Biochemist: The target is the transcriptional regulatory protein DoeX: MKLDRYDLKILEILSRDGRITKSKLAEAINLSVSPCWERVRRLEKAGVIEGYGARLNTDVLVKRTPVWVQIELKAHNAESFARFEALVHDTPEVTECVAVGGGVDYLVKFEATTIDTYQRLIDEWLVSDVGIERYFTYIVTKTVKRPSASISIDDLAT

The starting nanobody, numbered sequentially along its chain, is: QVQLAETGGGLVQPGGARTLSCAASESISNFKAMGWYRQAPGKPRELVAEIARSDFAAYGDSLKGRFTISRDNAANTVNLQMNNLAPEDTALYYCNARTYIDGYRVDYWGQGTQVTVSS

Predicted complex (target, then binder):
């Protein structure tokens, strides 16, 4: 699917303000309302816009202690990786997991309501048949920067 | 320096039951997990059952719920209840305790106790 300059401007604006009115969005990209809205619907139908949602300040709503865990598996083969990754997918408290190079296999982010909950989860992982050889726990003391939802048109145009 | 002592082995008839017990030289709460492995002659050592400090338990696939692992903090033991024993359960059963030192897995092993199932 090829995006033109109007589509890119729509995406940029919606990434910052998903509640913008149809008339204000059309004005911002110099189109009339009907062609602007038709483009938005096309982007939604194509799956370029996956949905809309509020950004929540969860620090105010729920006290969670994020924990990052560095994981090294005993065996480095497809079966071992698949078993570990299935466990990750089956653990709702894990909100992020990436496979990495450079002497560690995975970085895993747990978001649990208490440290005790994290300890129970990692203990379960240690007795699961996933073969954890080494792990280090890093308790997050401060979130310095969060991922941004907004996108600049320069990022999209290149 | 960590010492594990297995008891409860011996000869048992098919269909019988037996409880293995493992005592540790230090508090069992000091380990991340404790459990049982077994090794029949000519076969690799395989997991029988393992219990985490949180009491979450995992079992080897071949055991089909016949075995139950439990922790007794007051007695400082980890116990394996084995039911409906068959000749294929004949093996040397080892107690294992696991911890992580400087992030690395460290396993401690007992000497093993023989379980022999014969008609």
């Amino acid at each position: 699917m090829k995006l033109d300059r109007y589509d890119l401007k729509i995406l940029e604006i919606l990434s910052r303000d998903g509640r913008i009115t149809k008339s204000k969005l059309a004005e911002a990209i110099n189109l009339s309302v009907s062609p602007c809205w038709e483009r938005v619907r096309r982007l939604e139908k194509a799956g370029v816009i996956e949905g809309y949602g509020a950004r929540l300040n969860t620090d105010v709503l729920v006290k969670r202690t994020p924990v990052w865990v560095q994981i090294e598996l005993k065996a480095h083969n497809a079966e071992s990786f698949a078993r570990f990754e299935a466990l990750v997918h089956d653990t709702p408290e894990v909100t992020e997991c990436v496979a990495v190079g450079g002497g560690v296999d995975y970085l895993v982010k747990f978001e649990a309501t208490t440290i005790d909950t994290y300890q129970r989860l990692i203990d379960e992982w240690l007795v699961s048949d996933v073969g954890i050889e080494r792990y280090f726990t890093y308790i997050v003391t401060k979130t310095v920067k969060r991922p941004s939802a907004s996108i600049s048109i320069d990022d999209l145009a290149t | 320096q960590v010492q594990l002592a297995e008891t409860g082995g011996g000869l048992v008839q098919p269909g019988g039951a037996r409880t293995l017990s493992c005592a540790a030289s230090e508090s069992i709460s000091n380990f991340k997990a404790m459990g049982w492995y077994r090794q029949a002659p000519g076969k690799p050592r395989e997991l029988v059952a393992e219990i985490a400090r949180s009491d979450f338990a995992a079992y080897g696939d071949s055991l089909k719920g016949r075995f139950t692992i439990s922790r007794d903090n007051a007695a400082n033991t980890v116990n394996l209840q084995m039911n409906n024993l068959a000749p294929e359960d004949t093996a040397l059963y080892y107690c294992n305790a696991r911890t992580y030192i400087d992030g690395y897995r460290v396993d401690y092993w007992g000497q093993g106790t023989q379980v022999t199932v014969s008609s």

Structural biologist: Every structure and outcome here comes from computation, with nothing measured.

Biochemist: The first step pairs Y100F and G103D in the binder's CDR3. What happens?

Structural biologist: Tyr100 rests against target Leu126 and Tyr135 and hydrogen-bonds to the Ile132 backbone, while Gly103 pairs backbones with Tyr135. The variant scores below the starting design, which stays. No reliable pose emerges, and either substitution could be responsible.

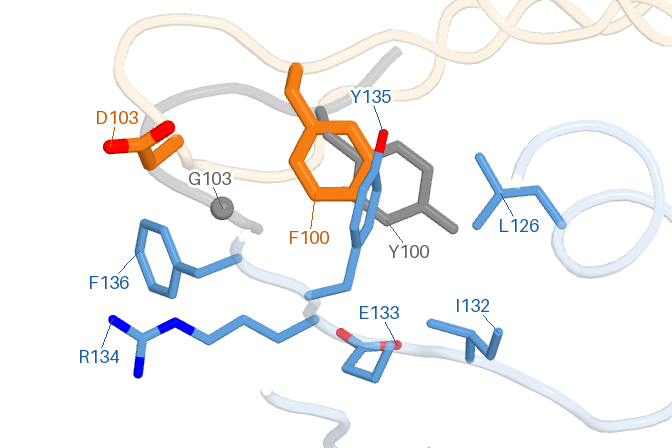
Y100F and G103D overlaid on the earlier pose, with old side chains gray, new ones orange, and target Leu126 and Ile132 through Phe136 blue. These views use one predicted model apiece and draw its polar contacts as dashes; the description keeps to bonds found in a majority of the models.

Biochemist: What about D102S, in the same loop?

Structural biologist: Asp102 only grazes target Arg134 and Phe136. Predicted binding is weaker with serine, so aspartate stays. The variant's placement is uncertain, and such faint contacts don't explain the loss.

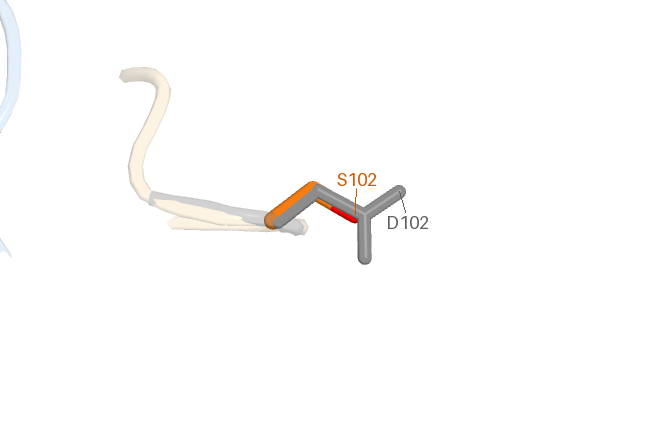
D102S, with no target residue near enough to draw.

Biochemist: And G103L?

Structural biologist: This replaces the glycine bonded to target Tyr135. By the model, the variant is less likely to bind, and it is dropped. It has no dependable pose; a side chain may crowd the backbone pairing or distort the loop.

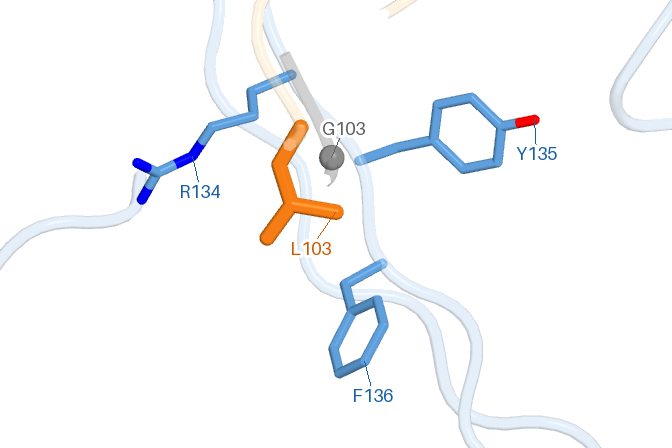
G103L beside target Arg134, Tyr135 and Phe136.

Biochemist: How does R98Q fare?

Structural biologist: Arg98, in CDR3, hydrogen-bonds to the backbone of target Leu126. Glutamine scores below it and is not kept. No clear pose results, but it may lose that bond without offering anything in exchange.

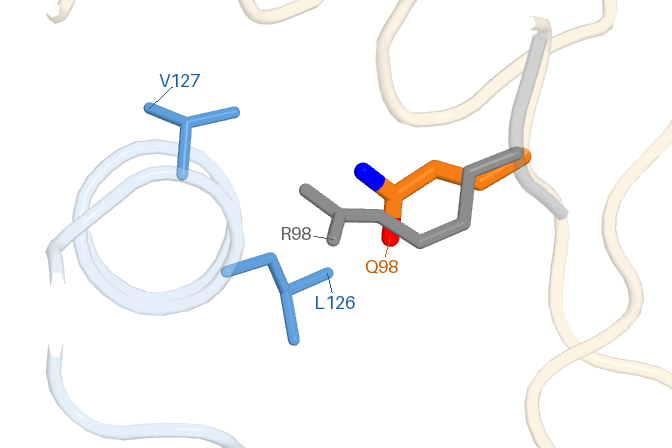
R98Q near target Leu126 and Val127.

Biochemist: What does A52N do in CDR2?

Structural biologist: Ala52 sits against Asp123 and Val127 on a target helix. Predicted binding is stronger, making this the running best. Asn52 still touches Val127 and hydrogen-bonds to the Asp123 backbone, which probably outweighs binder Ser54 losing contact with target Arg120.

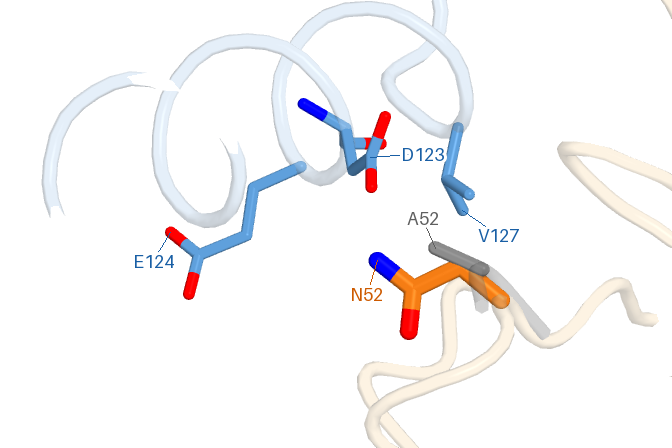
A52N beside target Asp123, Glu124 and Val127.

Biochemist: Then N52A with S54T?

Structural biologist: Asn52 makes that backbone bond, while neighboring Ser54 now has no steady partner. The pair scores far below the running best and is discarded. It cannot be placed reliably. Losing the bond plausibly hurts, though threonine may contribute.

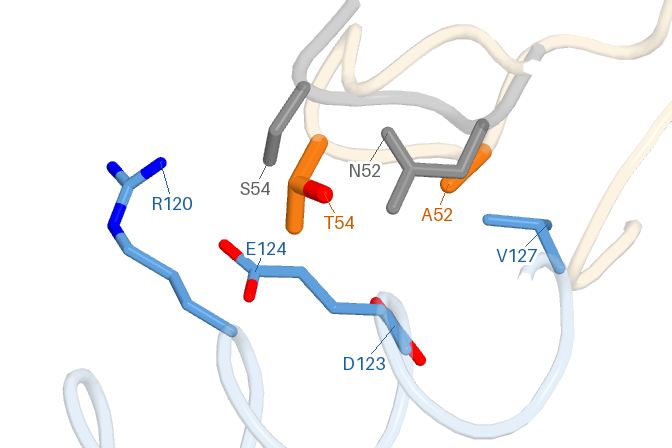
N52A and S54T with target Arg120, Asp123, Glu124 and Val127.

Biochemist: What about I51M, A58V and Y104W together?

Structural biologist: In CDR2, Ile51 and Ala58 just brush target Val127; in CDR3, Tyr104 lies against Arg134 and hydrogen-bonds to it. The model rates this variant more likely to bind, so all three carry forward. Met51 remains peripheral, Val58 meets Val127, and Trp104 spreads across target Glu72, Glu133 and Arg134 without the bond. Binder Asn52 also settles against Asp123. Fuller packing may explain the gain, but no substitution is isolated.

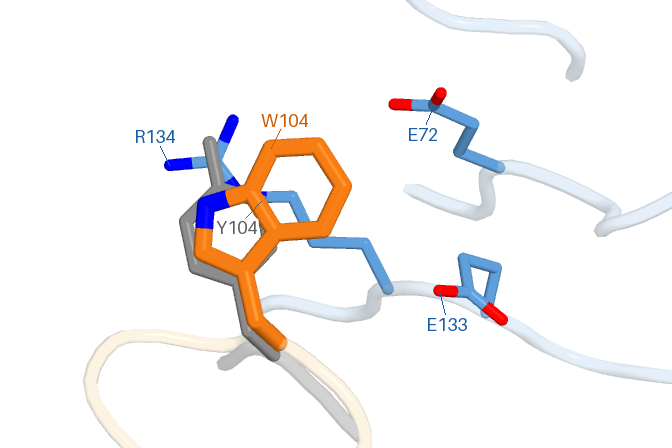
Y104W with target Glu72, Glu133 and Arg134.

Biochemist: And N52K?

Structural biologist: Asn52 touches target Asp123 and bonds to its backbone. With lysine, predicted binding is much weaker, so asparagine remains. No trustworthy pose appears. Despite the acidic residues nearby, lysine is probably too long for this spot.

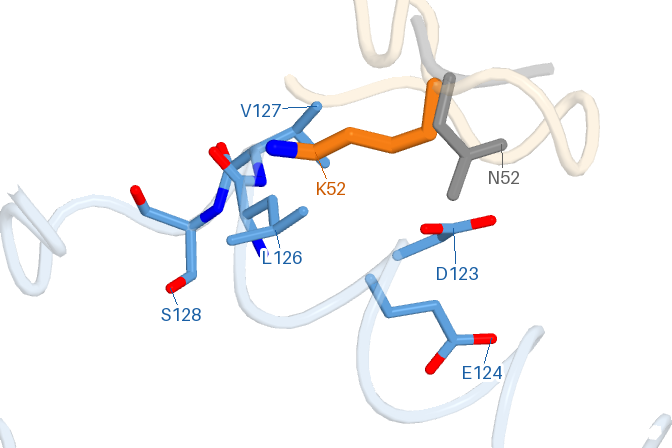
N52K overlaid on the earlier pose, near target Asp123, Glu124 and Val127.

Biochemist: What comes of F56Y, G103D and W104Y?

Structural biologist: Phe56, in CDR2, covers target Glu124 and Val127; Gly103 pairs with Tyr135; Trp104 contacts Glu72, Glu133 and Arg134. The combination scores far below the running best and is set aside. Its pose is unresolved. Replacing glycine is a suspect, given G103L, but the others may matter too.

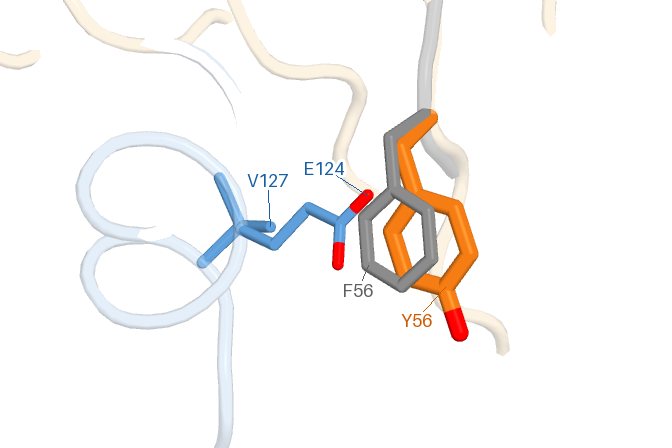
F56Y overlaid on the earlier pose, beside target Glu124 and Val127.

Biochemist: How about E50Q, in CDR2?

Structural biologist: Glu50 lies against target Val127. Glutamine scores above it and joins the running best. The contact persists, and binder Ala33 now reaches Val127 too. A neutral amide is probably easier than a charge to bury beside valine.

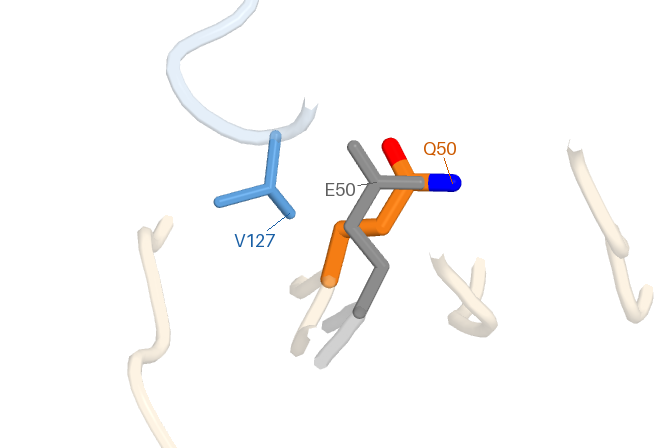
E50Q beside target Val127.

Biochemist: What if S54T accompanies W104F?

Structural biologist: Ser54 lacks a stable contact, and Trp104 now rests on target Glu133 and Arg134. Predicted binding is weaker, and neither is kept. Thr54 finds no steady partner, while Phe104 touches only Arg134. Losing the Glu133 contact may be the cost, though threonine's effect isn't separated.

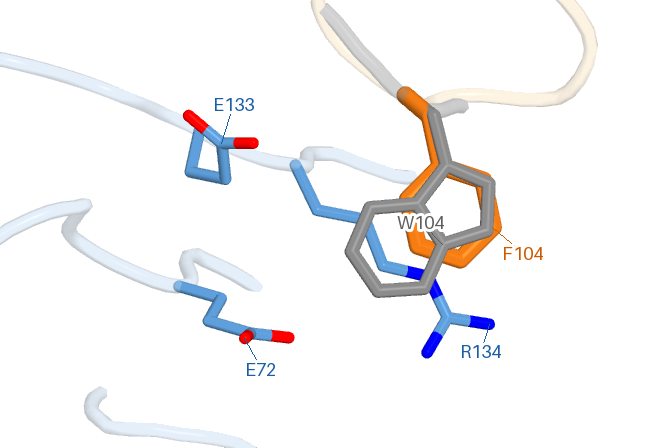
W104F with target Glu72, Glu133 and Arg134.

Biochemist: And R98F with W104Q?

Structural biologist: Arg98 bonds to the target's Leu126 backbone, and Trp104 leans on Glu133 and Arg134. This variant is more likely to bind, by the model, and becomes the running best. Phe98 covers Leu126 and Val127, while binder Ala33 and Gln50 lose touch with Val127. Gln104 keeps tryptophan's partners and hydrogen-bonds to Glu133. A ring plausibly suits the hydrophobic patch and an amide the charged strand, but the credit can't be divided.

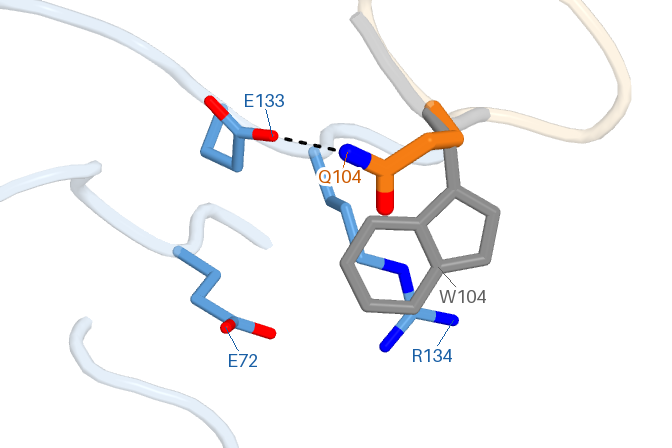
W104Q with target Glu72, Glu133 and Arg134.

Biochemist: What does Y100R do?

Structural biologist: Tyr100 still contacts target Leu126 and Tyr135 and bonds to the Ile132 backbone. Arginine scores far below it and is rejected. There is no convincing pose; a flexible, charged side chain probably replaces the ring poorly.

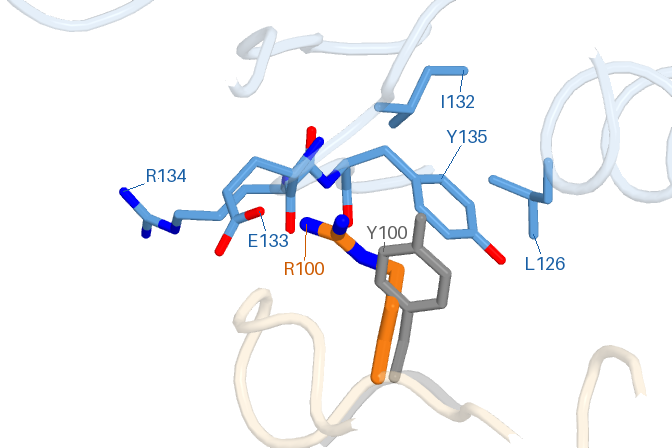
Y100R overlaid on the earlier pose, near target Leu126, Ile132 and Tyr135.

Biochemist: What about R53G, Y100W and G103S?

Structural biologist: Arg53, in CDR2, forms a salt bridge with target Asp123, while Tyr100 and Gly103 both engage Tyr135. Predicted binding is far weaker, so the running best stands. Gly53 loses the bridge, Trp100 touches Leu126 and Ile132 through Tyr135, and Ser103 trades the backbone bond for contact with Phe136. Binder Lys32 also loses its hydrogen bond to Tyr135. These losses seem to outweigh the gains, which include Gln50 touching Val127 and Gln104 bonding to Arg134.

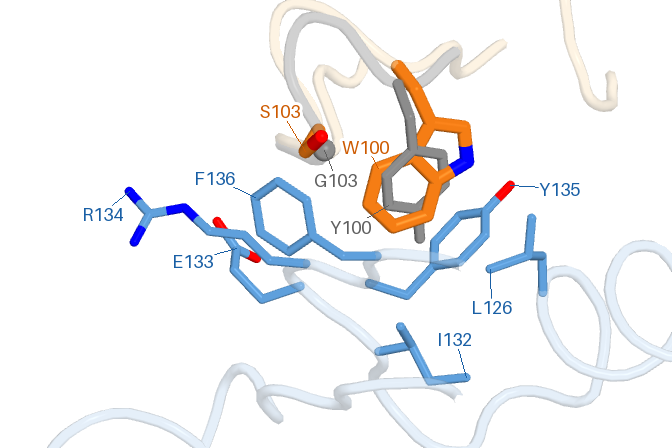
Y100W and G103S with target Leu126 and Ile132 through Phe136.

Biochemist: And Y100W alone?

Structural biologist: Tyrosine starts with the same ring contacts and Ile132 bond. The model makes this variant much less likely to bind, so it is dropped. Trp100 touches target Leu126, Ile132 and Tyr135 without the bond. Binder Gln50 regains Val127, but Gln104 and Arg105 stop packing against Glu133, suggesting that the larger ring displaces the loop.

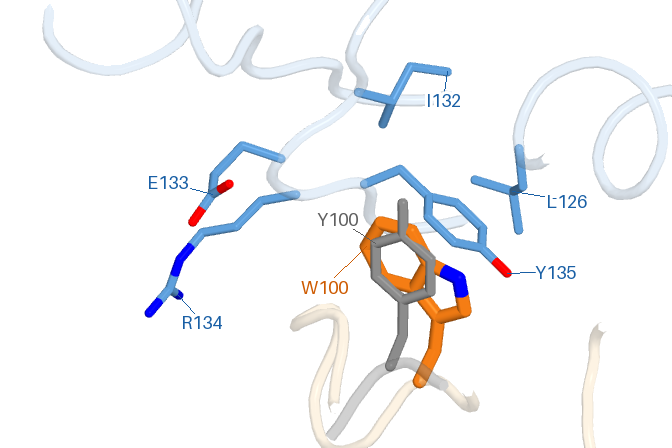
Y100W among target Leu126 and Ile132 through Tyr135.

Biochemist: How does Y100F do by itself?

Structural biologist: It removes the hydroxyl from the tyrosine bonded to target Ile132. The variant scores about level with the running best, which stays. Phe100 loses the bond but contacts Leu126, Arg134 and Tyr135; binder Gln50 reaches Val127, and Gln104 bonds to Arg134. Ring fit apparently matters more than the hydroxyl. That points toward G103D in the first step, although the background differs.

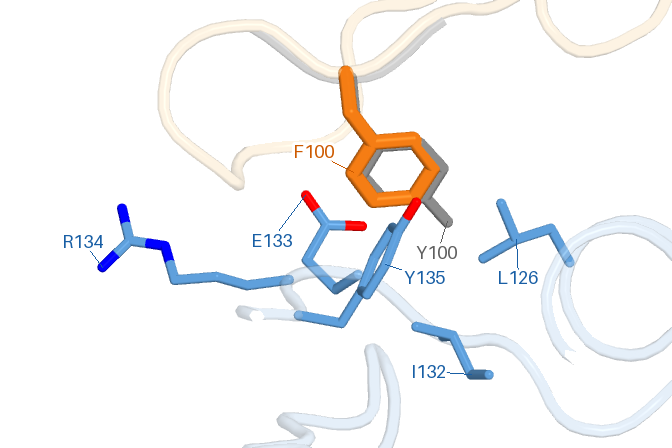
Y100F among target Leu126 and Ile132 through Tyr135.

Biochemist: What happens with F98K and R105N?

Structural biologist: Phe98 covers target Leu126 and Val127; Arg105, also in CDR3, lies against Glu133 and pairs backbones with it. Predicted binding is much weaker, and neither is retained. The pose is uncertain. Lysine may suit the hydrophobic patch poorly, or the shorter asparagine may lose packing.

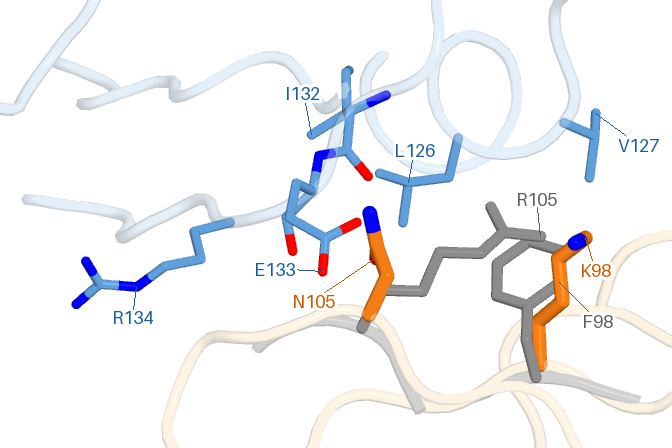
F98K and R105N overlaid on the earlier pose, near target Leu126, Val127 and Glu133.

Biochemist: Which design is best overall?

Structural biologist: The one carrying E50Q, I51M, A52N, A58V, R98F and Y104Q: QVQLAETGGGLVQPGGARTLSCAASESISNFKAMGWYRQAPGKPRELVAQMNRSDFAVYGDSLKGRFTISRDNAANTVNLQMNNLAPEDTALYYCNAFTYIDGQRVDYWGQGTQVTVSS

It scores far above the start, with moderate confidence in its predicted interface.

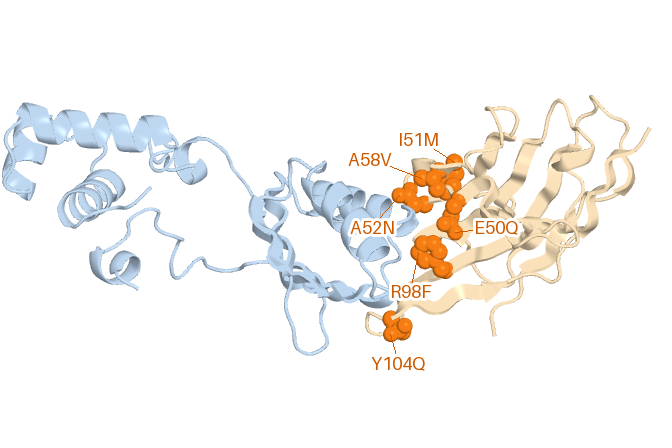
The whole final complex, with the target pale blue, the binder pale orange, and side chains differing from the start as orange spheres.

Biochemist: So what does this target want from a binder?

Structural biologist: On the target helix, the predictions favor hydrophobic cover around Leu126 and Val127, supplied by binder Phe56, Val58 and Phe98, with neutral Gln50 nearby. Target Asp123 takes salt bridges from Lys32 and Arg53, and a backbone hydrogen bond from the compact Asn52.

Along the target strand, they favor backbone pairing from binder Gly103 and Arg105, tyrosine or phenylalanine at 100 against Leu126 and Tyr135, and a residue at 104 that reaches both Glu133 and Arg134, as glutamine does. Val58, Phe98 and Gln104 arrive alongside other substitutions, so their individual worth is uncertain.

The predictions disfavor lysine at 52, glutamine at 98, arginine or tryptophan at 100, serine at 102, and every tested variant that replaces Gly103.